Scientist: The site on this head decoration protein mixes greasy side chains with acidic and basic ones, spread over strands and loops. How does a minibinder cover the nonpolar parts without leaving nearby charges cut off from water and short of a partner?

The target is: MSFNDLIRASVVCYAADGILQDSLIKLDAGISTDLPVGAVVDEDGESAASTGSIAYVLVEPAKAGDKYLIVANPVMVVLNAEALETSLDHASVVATLLAKGYVFADYGTVALRTT

The starting binder, 87 residues long, is: STVNINGVWRKDGVQSALQIRLSRFELLSENALRARAEMIRYFADDSEELYNATVTIYRDGTVEVEASNMTDDAREALKDVLKRKVQ

Predicted complex (target, then binder):
Amino acid sequence: MSFNDLIRASVVCYAADGILQDSLIKLDAGISTDLPVGAVVDEDGESAASTGSIAYVLVEPAKAGDKYLIVANPVMVVLNAEALETSLDHASVVATLLAKGYVFADYGTVALRTT
Amino acid sequence: STVNINGVWRKDGVQSALQIRLSRFELLSENALRARAEMIRYFADDSEELYNATVTIYRDGTVEVEASNMTDDAREALKDVLKRKVQ
């Protein structure tokens, strides 16, 4: 979210919900390992062991013992498939996340960036 | 309009999670915006802290916080989360 996004929010009198790009997830037990941004995790915040267990994608890093995670909100976030951190087959993970309502940028249509 | 911001903050190995709702925006200049901030801090022991503040957010990422009853840690957490989330 940019400063210009806040300026637009200050002058546009539309929906009361506002801008929300991520979700706060509370866990019953702290996670077992450090997790990077883009980590694909289950409902307990553990690295997903199967596509059927996929629940969240992290948008902030987490450390072992953490009980709170910041995860992507499917409606409000466009993901970079190359940035996902998973041991699972990437195509299968992307397909699962698409079925859950996530949106991806750069799936084969974006030219090389100059920056 | 309202803007909802979520983030985590860590100090001395202790995590807290912040839910921040910004409202009542006032554009001070092209480079500075003031808002009311309602913040809830959540801790691992299930305790919560609730704060209300006036924040001034600058285009350069600087954040100023005005509050009468906010702890130093809560003030630092609010500034840090806003600075990281507003780019």
């Amino acid at each position: 979210m940019s400063f210009n996004d806040l300026i637009r929010a200050s002058v546009v009198c539309y929906a009361a919900d506002g801008i929300l790009q991520d979700s706060l997830i509370k866990l019953d037990a702290g996670i077992s390992t450090d997790l990077p941004v883009g980590a694909v995790v289950d409902e307990d915040g553990e690295s997903a062991a199967s596509t059927g267990s996929i629940a969240y994608v992290l948008v902030e890093p987490a450390k072992a013992g953490d009980k709170y995670l910041i995860v992507a909100n499917p409606v409000m976030v466009v993901l970079n498939a190359e940035a996902l951190e998973t041991s699972l087959d990437h195509a299968s993970v992307v397909a699962t996340l698409l079925a859950k309502g996530y949106v991806f940028a750069d799936y084969g249509t974006v030219a090389l960036r100059t920056t | 309009s309202t803007v909802n911001i979520n983030g985590v903050w860590r100090k001395d190995g202790v995590q807290s999670a912040l839910q921040i709702r910004l409202s009542r925006f006032e554009l001070l200049s092209e480079n500075a915006l003031r808002a009311r901030a309602e913040m809830i801090r959540y801790f691992a022991d299930d305790s919560e802290e609730l704060y209300n503040a006036t924040v001034t957010i600058y285009r350069d990422g600087t954040v100023e916080v005005e509050a009468s009853n906010m702890t130093d840690d809560a003030r630092e957490a609010l500034k840090d989360v806003l600075k990281r989330k507003v780019q």

Colleague: We can follow that one mutation at a time, each made on the best design so far and compared with it. Every structure and outcome here is computed, and none comes from measurement.

Scientist: Is I57V, in the binder's fifth strand, likely to harm binding?

Colleague: No, it is likely neutral. Isoleucine rests against the target's F3 and L6. Valine, one carbon smaller, reaches only F3, and the binder's L33 also loses touch with target I7. That packing seems dispensable, and the starting design stays in place.

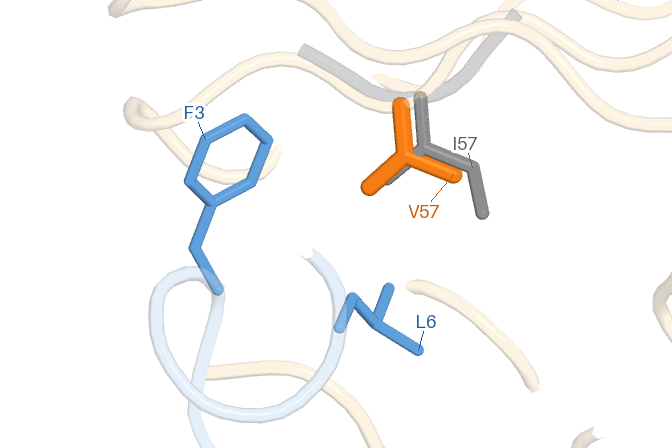
I57V beside target F3 and L6, with the old side chain gray, the new one orange and target residues blue. Throughout, dashed lines are the polar contacts of just the one model drawn; the discussion ignores those that don't recur across predictions.

Scientist: Is the S1Y candidate worse at binding than the starting design?

Colleague: No, they are predicted to be comparable. The terminal serine hydrogen-bonds to the target backbone at A9 and V12. Tyrosine bonds to it at L6 and S10 instead and lies against A9 and S10, while the binder's T2 and V3 pick up target I19. The added contacts bring no clear benefit, so serine stays.

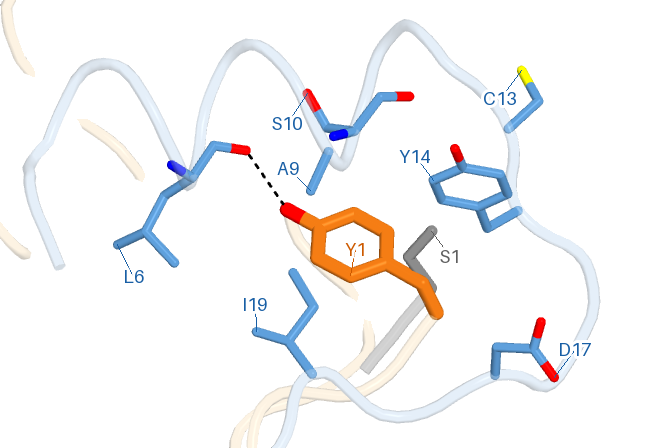
S1Y with nearby target residues, including L6, A9 and S10.

Scientist: Is G7A, in the first strand, expected to increase affinity?

Colleague: No, no real change is expected. Glycine only grazes the target's E60 and I70, and so does alanine. The binder's V8 gains contact with target Y68, but the new methyl group appears merely tolerated, and it is not kept.

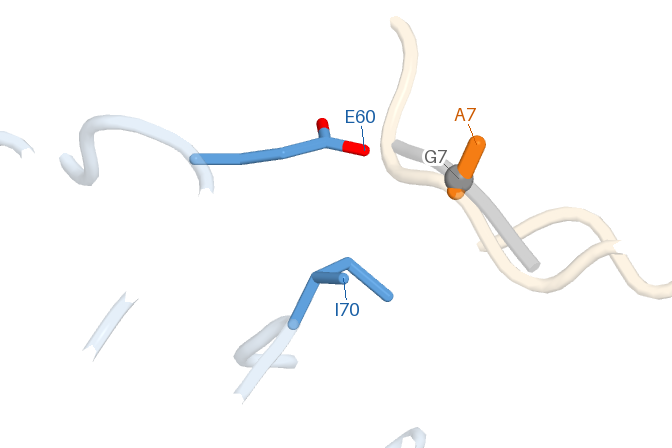
G7A beside target E60 and I70.

Scientist: Is binding worse or better with A17M?

Colleague: Far worse, by prediction. This alanine in the second strand sits against the target's L24 and Y68. With methionine, the binder cannot be placed reliably, so there are no new contacts to read. A plausible inference is that the space fits a methyl group but not a long side chain. Alanine stays.

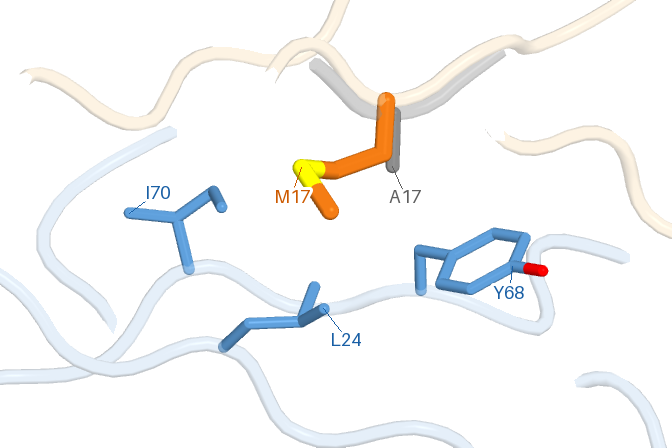
A17M with target L24, Y68 and I70.

Scientist: Is V3L, in the first strand, likely to be harmful?

Colleague: No, it is predicted to be neutral. Valine touches the target's M1 and L6, whereas leucine touches only M1. The binder's L33 also leaves target I7, and its Q87 loses a backbone hydrogen bond to target F3. Again, losses near the target's amino terminus seem cheap. Valine is retained.

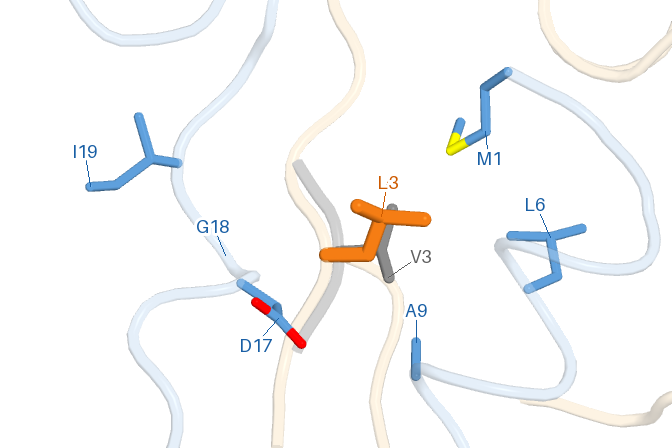
V3L with surrounding target residues, including M1 and L6.

Scientist: Does the Q15Y candidate bind worse than the best design so far?

Colleague: No, their computed binding is comparable. This second-strand glutamine lies against the target's D66 and Y68, hydrogen-bonding to D66 and to the backbone of K67 and Y68. Tyrosine preserves the packing and the bond to Y68. Elsewhere, binder N6 gains contacts with target D22 and I70, binder Q19 leaves target L24, and binder R10 comes near the like charge of target K63. Gains and losses may cancel, and glutamine stays.

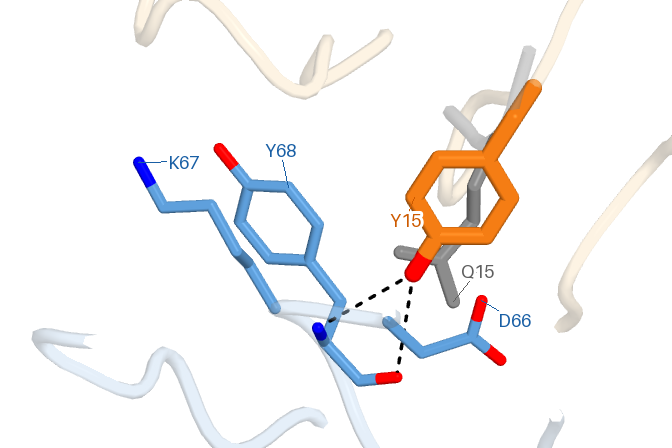
Q15Y beside target D66, K67 and Y68.

Scientist: Should we expect higher affinity from V86A, in the helix?

Colleague: No, about the same is expected. Valine leans on target L6, while alanine gives that up and makes a backbone hydrogen bond to target F3. The binder's Q87 loses its own bond to F3, and its L33 loses target I7. It looks like an even exchange and is not carried forward.

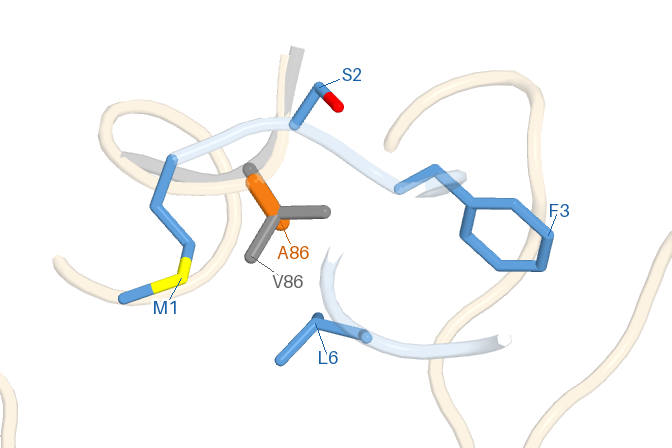
V86A with target M1, S2, F3 and L6.

Scientist: Does L33W, in the fourth strand, make binding worse or better?

Colleague: Better, in the prediction. Leucine contacts the target's F3, L6 and I7, yet tryptophan has no consistent partner on the target. The binder repositions, bringing its K85 against target E60, while its S1, V3 and I5 lose contacts with target A9, L6 and M1, respectively. The contacts don't readily explain the gain, though the bulky ring may favor a different seating. L33W is carried forward.

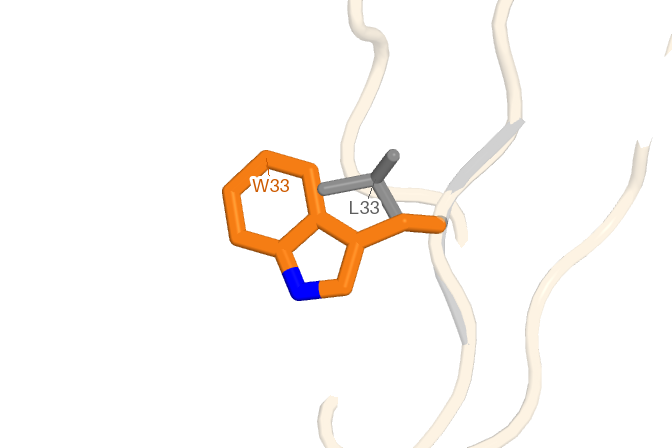
L33W with the old binder laid onto the new pose, and no target residue close enough to be drawn.

Scientist: With that tryptophan in place, is A17L likely to hurt binding?

Colleague: Yes, it is predicted to be very harmful. Alanine's fit against target L24 and Y68 gives way to a complex with no dependable arrangement. Leucine and methionine are both hydrophobic and both fare badly, which suggests that size is the obstacle even beside a nonpolar patch. Alanine remains.

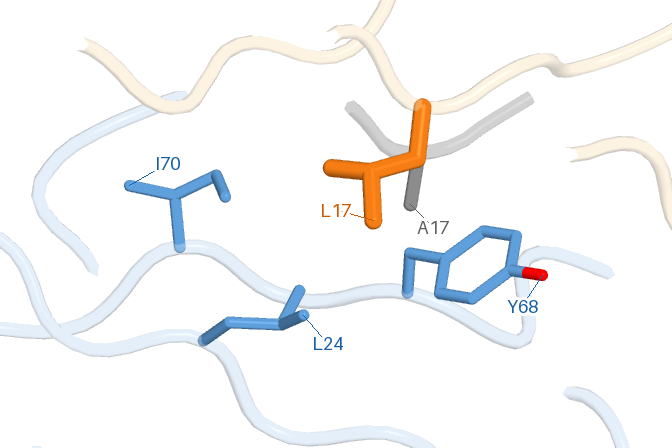
A17L with target L24, Y68 and I70.

Scientist: Is the R10A candidate a worse binder than the best design so far?

Colleague: Yes, it is modelled as worse. From the first strand, arginine lies along target K63 and forms a salt bridge with target D66. Alanine reaches neither. The binder shifts, its N4 meeting target L20 and its V8 meeting target Y68, but these contacts apparently cannot replace the long, charged side chain. Arginine stays.

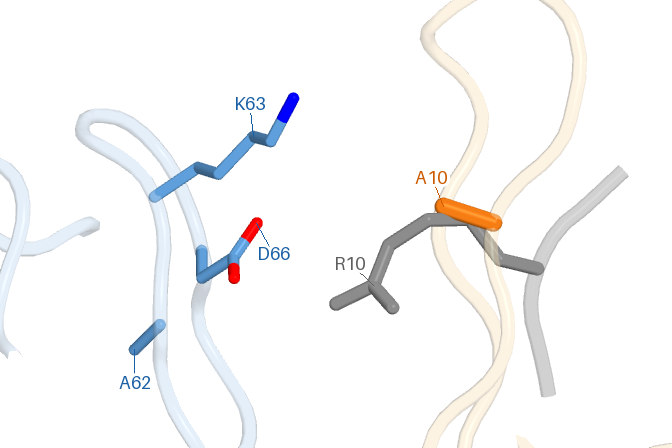
R10A beside target A62, K63 and D66.

Scientist: Is V8A, in the same strand, expected to raise affinity?

Colleague: Yes, an increase is expected. Valine presses against the target's E60 and I70 while its backbone hydrogen-bonds to E60. Alanine keeps that bond and the I70 contact but no longer presses on E60, and the binder moves. Removing nonpolar bulk beside a carboxylate may let the strand settle more comfortably. V8A joins L33W.

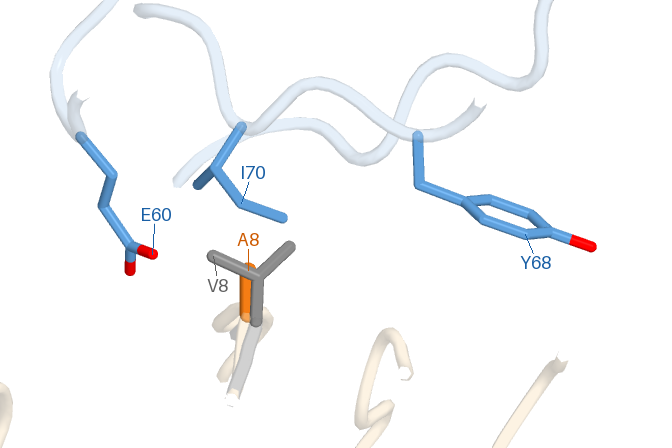
V8A with target E60, Y68 and I70.

Scientist: Is binding worse or better with F43L?

Colleague: Neither, it is predicted to be essentially unchanged. This fourth-strand residue hydrogen-bonds to target Y68 through its backbone, which leucine does too, so the ring seems unnecessary for that contact. Target K26 loses its salt bridge with binder D46 and gains packing from binder Y42. The mutation is not adopted.

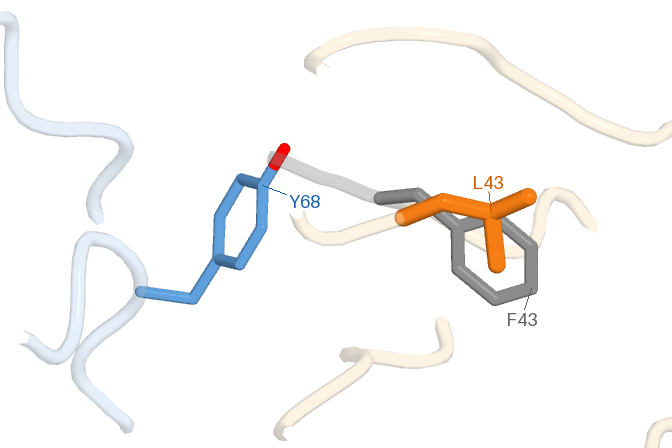
F43L beside target Y68.

Scientist: Is K85Y, in the helix, likely to be harmful to binding?

Colleague: Yes, harm is predicted. Lysine forms salt bridges with the target's D22 and E60, although it also sits near the target's positive R8. Tyrosine finds no lasting contact, and the binder shifts, with its N6 gaining a hydrogen bond to D22. Attraction to the acids probably outweighs any repulsion from R8, and lysine is kept.

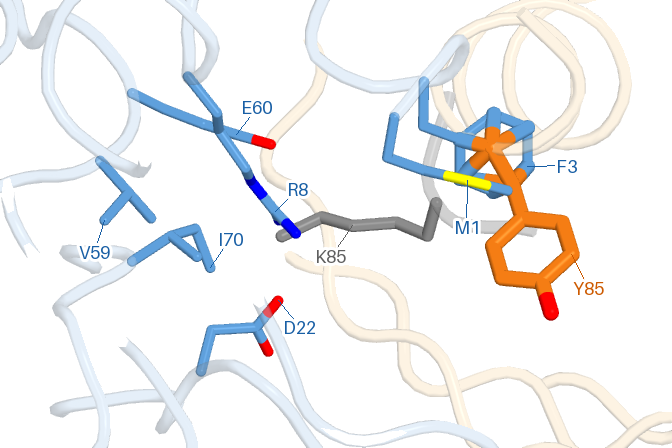
K85Y with nearby target residues, including R8, D22 and E60.

Scientist: Is the G7S candidate worse at binding than the best design so far?

Colleague: No, it is predicted to be better. Where glycine only brushes the target's E60 and I70, serine hydrogen-bonds to E60. The binder adjusts its position, and its A8 loses contact with I70. Alanine at position 7 makes no difference, which points to the hydroxyl as the useful part, although that comparison comes from the starting design. G7S is carried forward.

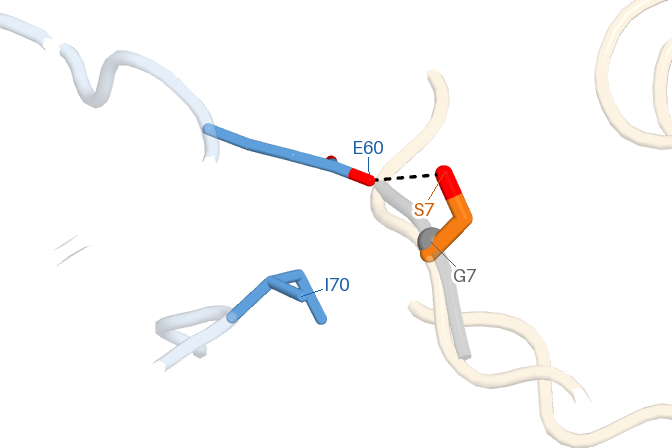
G7S beside target E60 and I70.

Scientist: On this updated design, is V3L expected to increase affinity?

Colleague: No, again no change is expected. By now valine has no persistent contact with the target. Leucine reaches target I19 as the binder shifts, but that touch seems to add little. The mutation is neutral in both backgrounds, and valine stays.

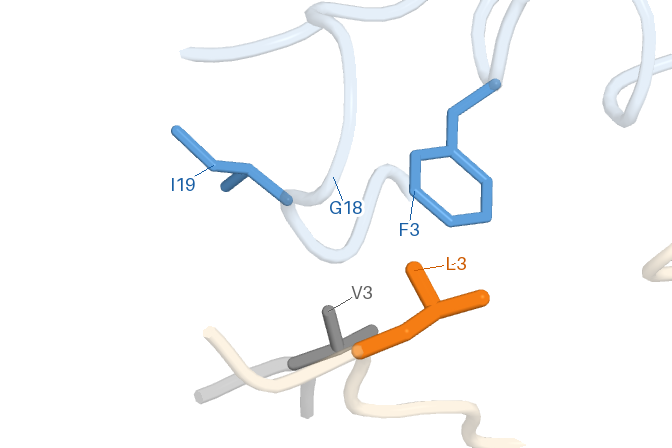
V3L with target F3, G18 and I19.

Scientist: Does binding get worse or better with Q15R?

Colleague: Far worse, as computed. Glutamine has its network with target D66, K67 and Y68, while arginine leaves no trustworthy placement of the binder. Since tyrosine is tolerated in the starting design, bulk alone is an unlikely cause. A positive charge near the target's K63 and K67 may be unwelcome despite D66, but that is an inference. Glutamine remains.

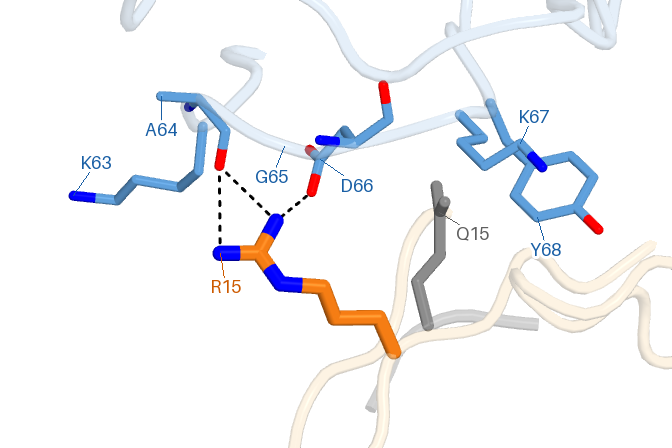
Q15R with the target stretch from K63 to Y68.

Scientist: Is N4Y, in the first strand, likely to impair binding?

Colleague: No, the predicted effect is neutral. Asparagine hardly reaches the target's L20 and Q21. Tyrosine settles against L20 and the binder moves, but covering this loop residue brings no evident advantage. Asparagine is retained.

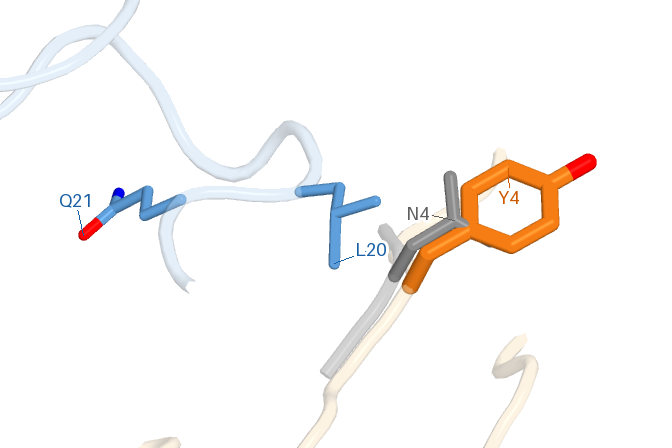
N4Y beside target L20 and Q21.

Scientist: Does the K85V candidate bind worse than the best design so far?

Colleague: Yes, its predicted binding is worse. The salt bridges to target D22 and E60 disappear, and valine holds on to nothing in their place. The binder shifts and its N6 gains hydrogen bonding to D22, without making up the loss. Both an aromatic and a small branched replacement fall short, so the missing charge is the likely cause. Lysine stays.

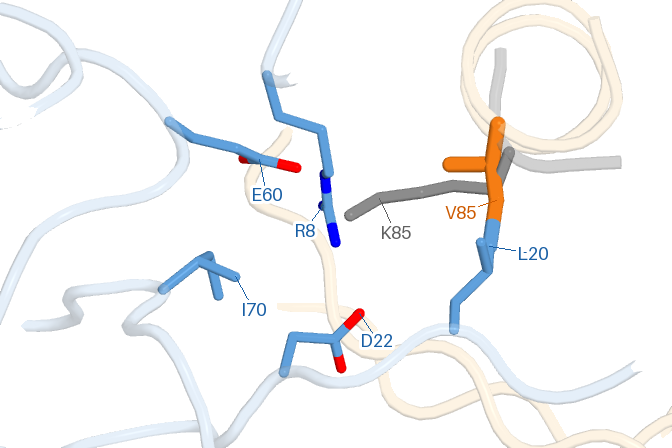
K85V with target R8, L20, D22, E60 and I70.

Scientist: Which design comes out best overall?

Colleague: The one carrying G7S, V8A and L33W. It is predicted to bind far better than the start, and its interface is modelled with confidence.

Its sequence is: STVNINSAWRKDGVQSALQIRLSRFELLSENAWRARAEMIRYFADDSEELYNATVTIYRDGTVEVEASNMTDDAREALKDVLKRKVQ

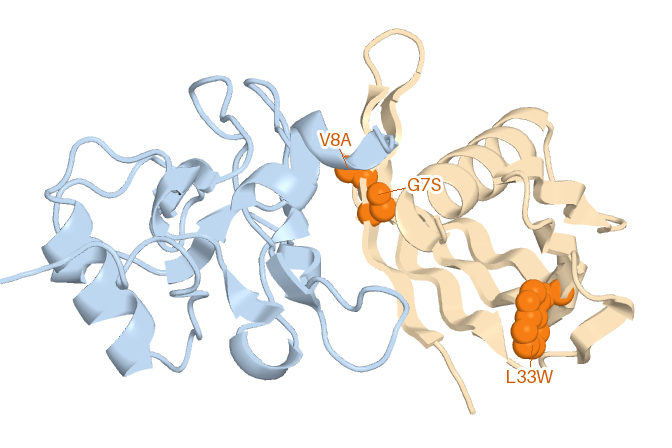
The whole final complex, with the target pale blue, the binder pale orange and the side chains changed by G7S, V8A and L33W as orange spheres.

Scientist: So what does this target want from a binder?

Colleague: The predictions favor a close fit over the target's L24 and Y68, with polar partners for the charges around them. The binder's A17, Q19 and Y42 cover that patch, and position 17 appears to need a very small side chain. Binder N6 and the backbone of binder F43 add hydrogen bonds to target D22 and Y68, respectively.

Among the charges, they favor arginine at binder position 10 for target D66, and lysine at 85 for target D22 and E60. Near E60, they also prefer a small hydrogen-bond donor at binder position 7 and alanine over valine at 8. Position 15 suits an uncharged hydrogen-bonding side chain such as glutamine. Binder R84 and D46 pair with target E60 and K26, though no mutation tests them directly, and tryptophan at 33 helps for reasons the contacts leave open.

Extra packing from binder positions 1, 3 and 4 earns little. What the predictions advise against is bulk at 17, arginine at 15, and removing the positive side chains at 10 and 85.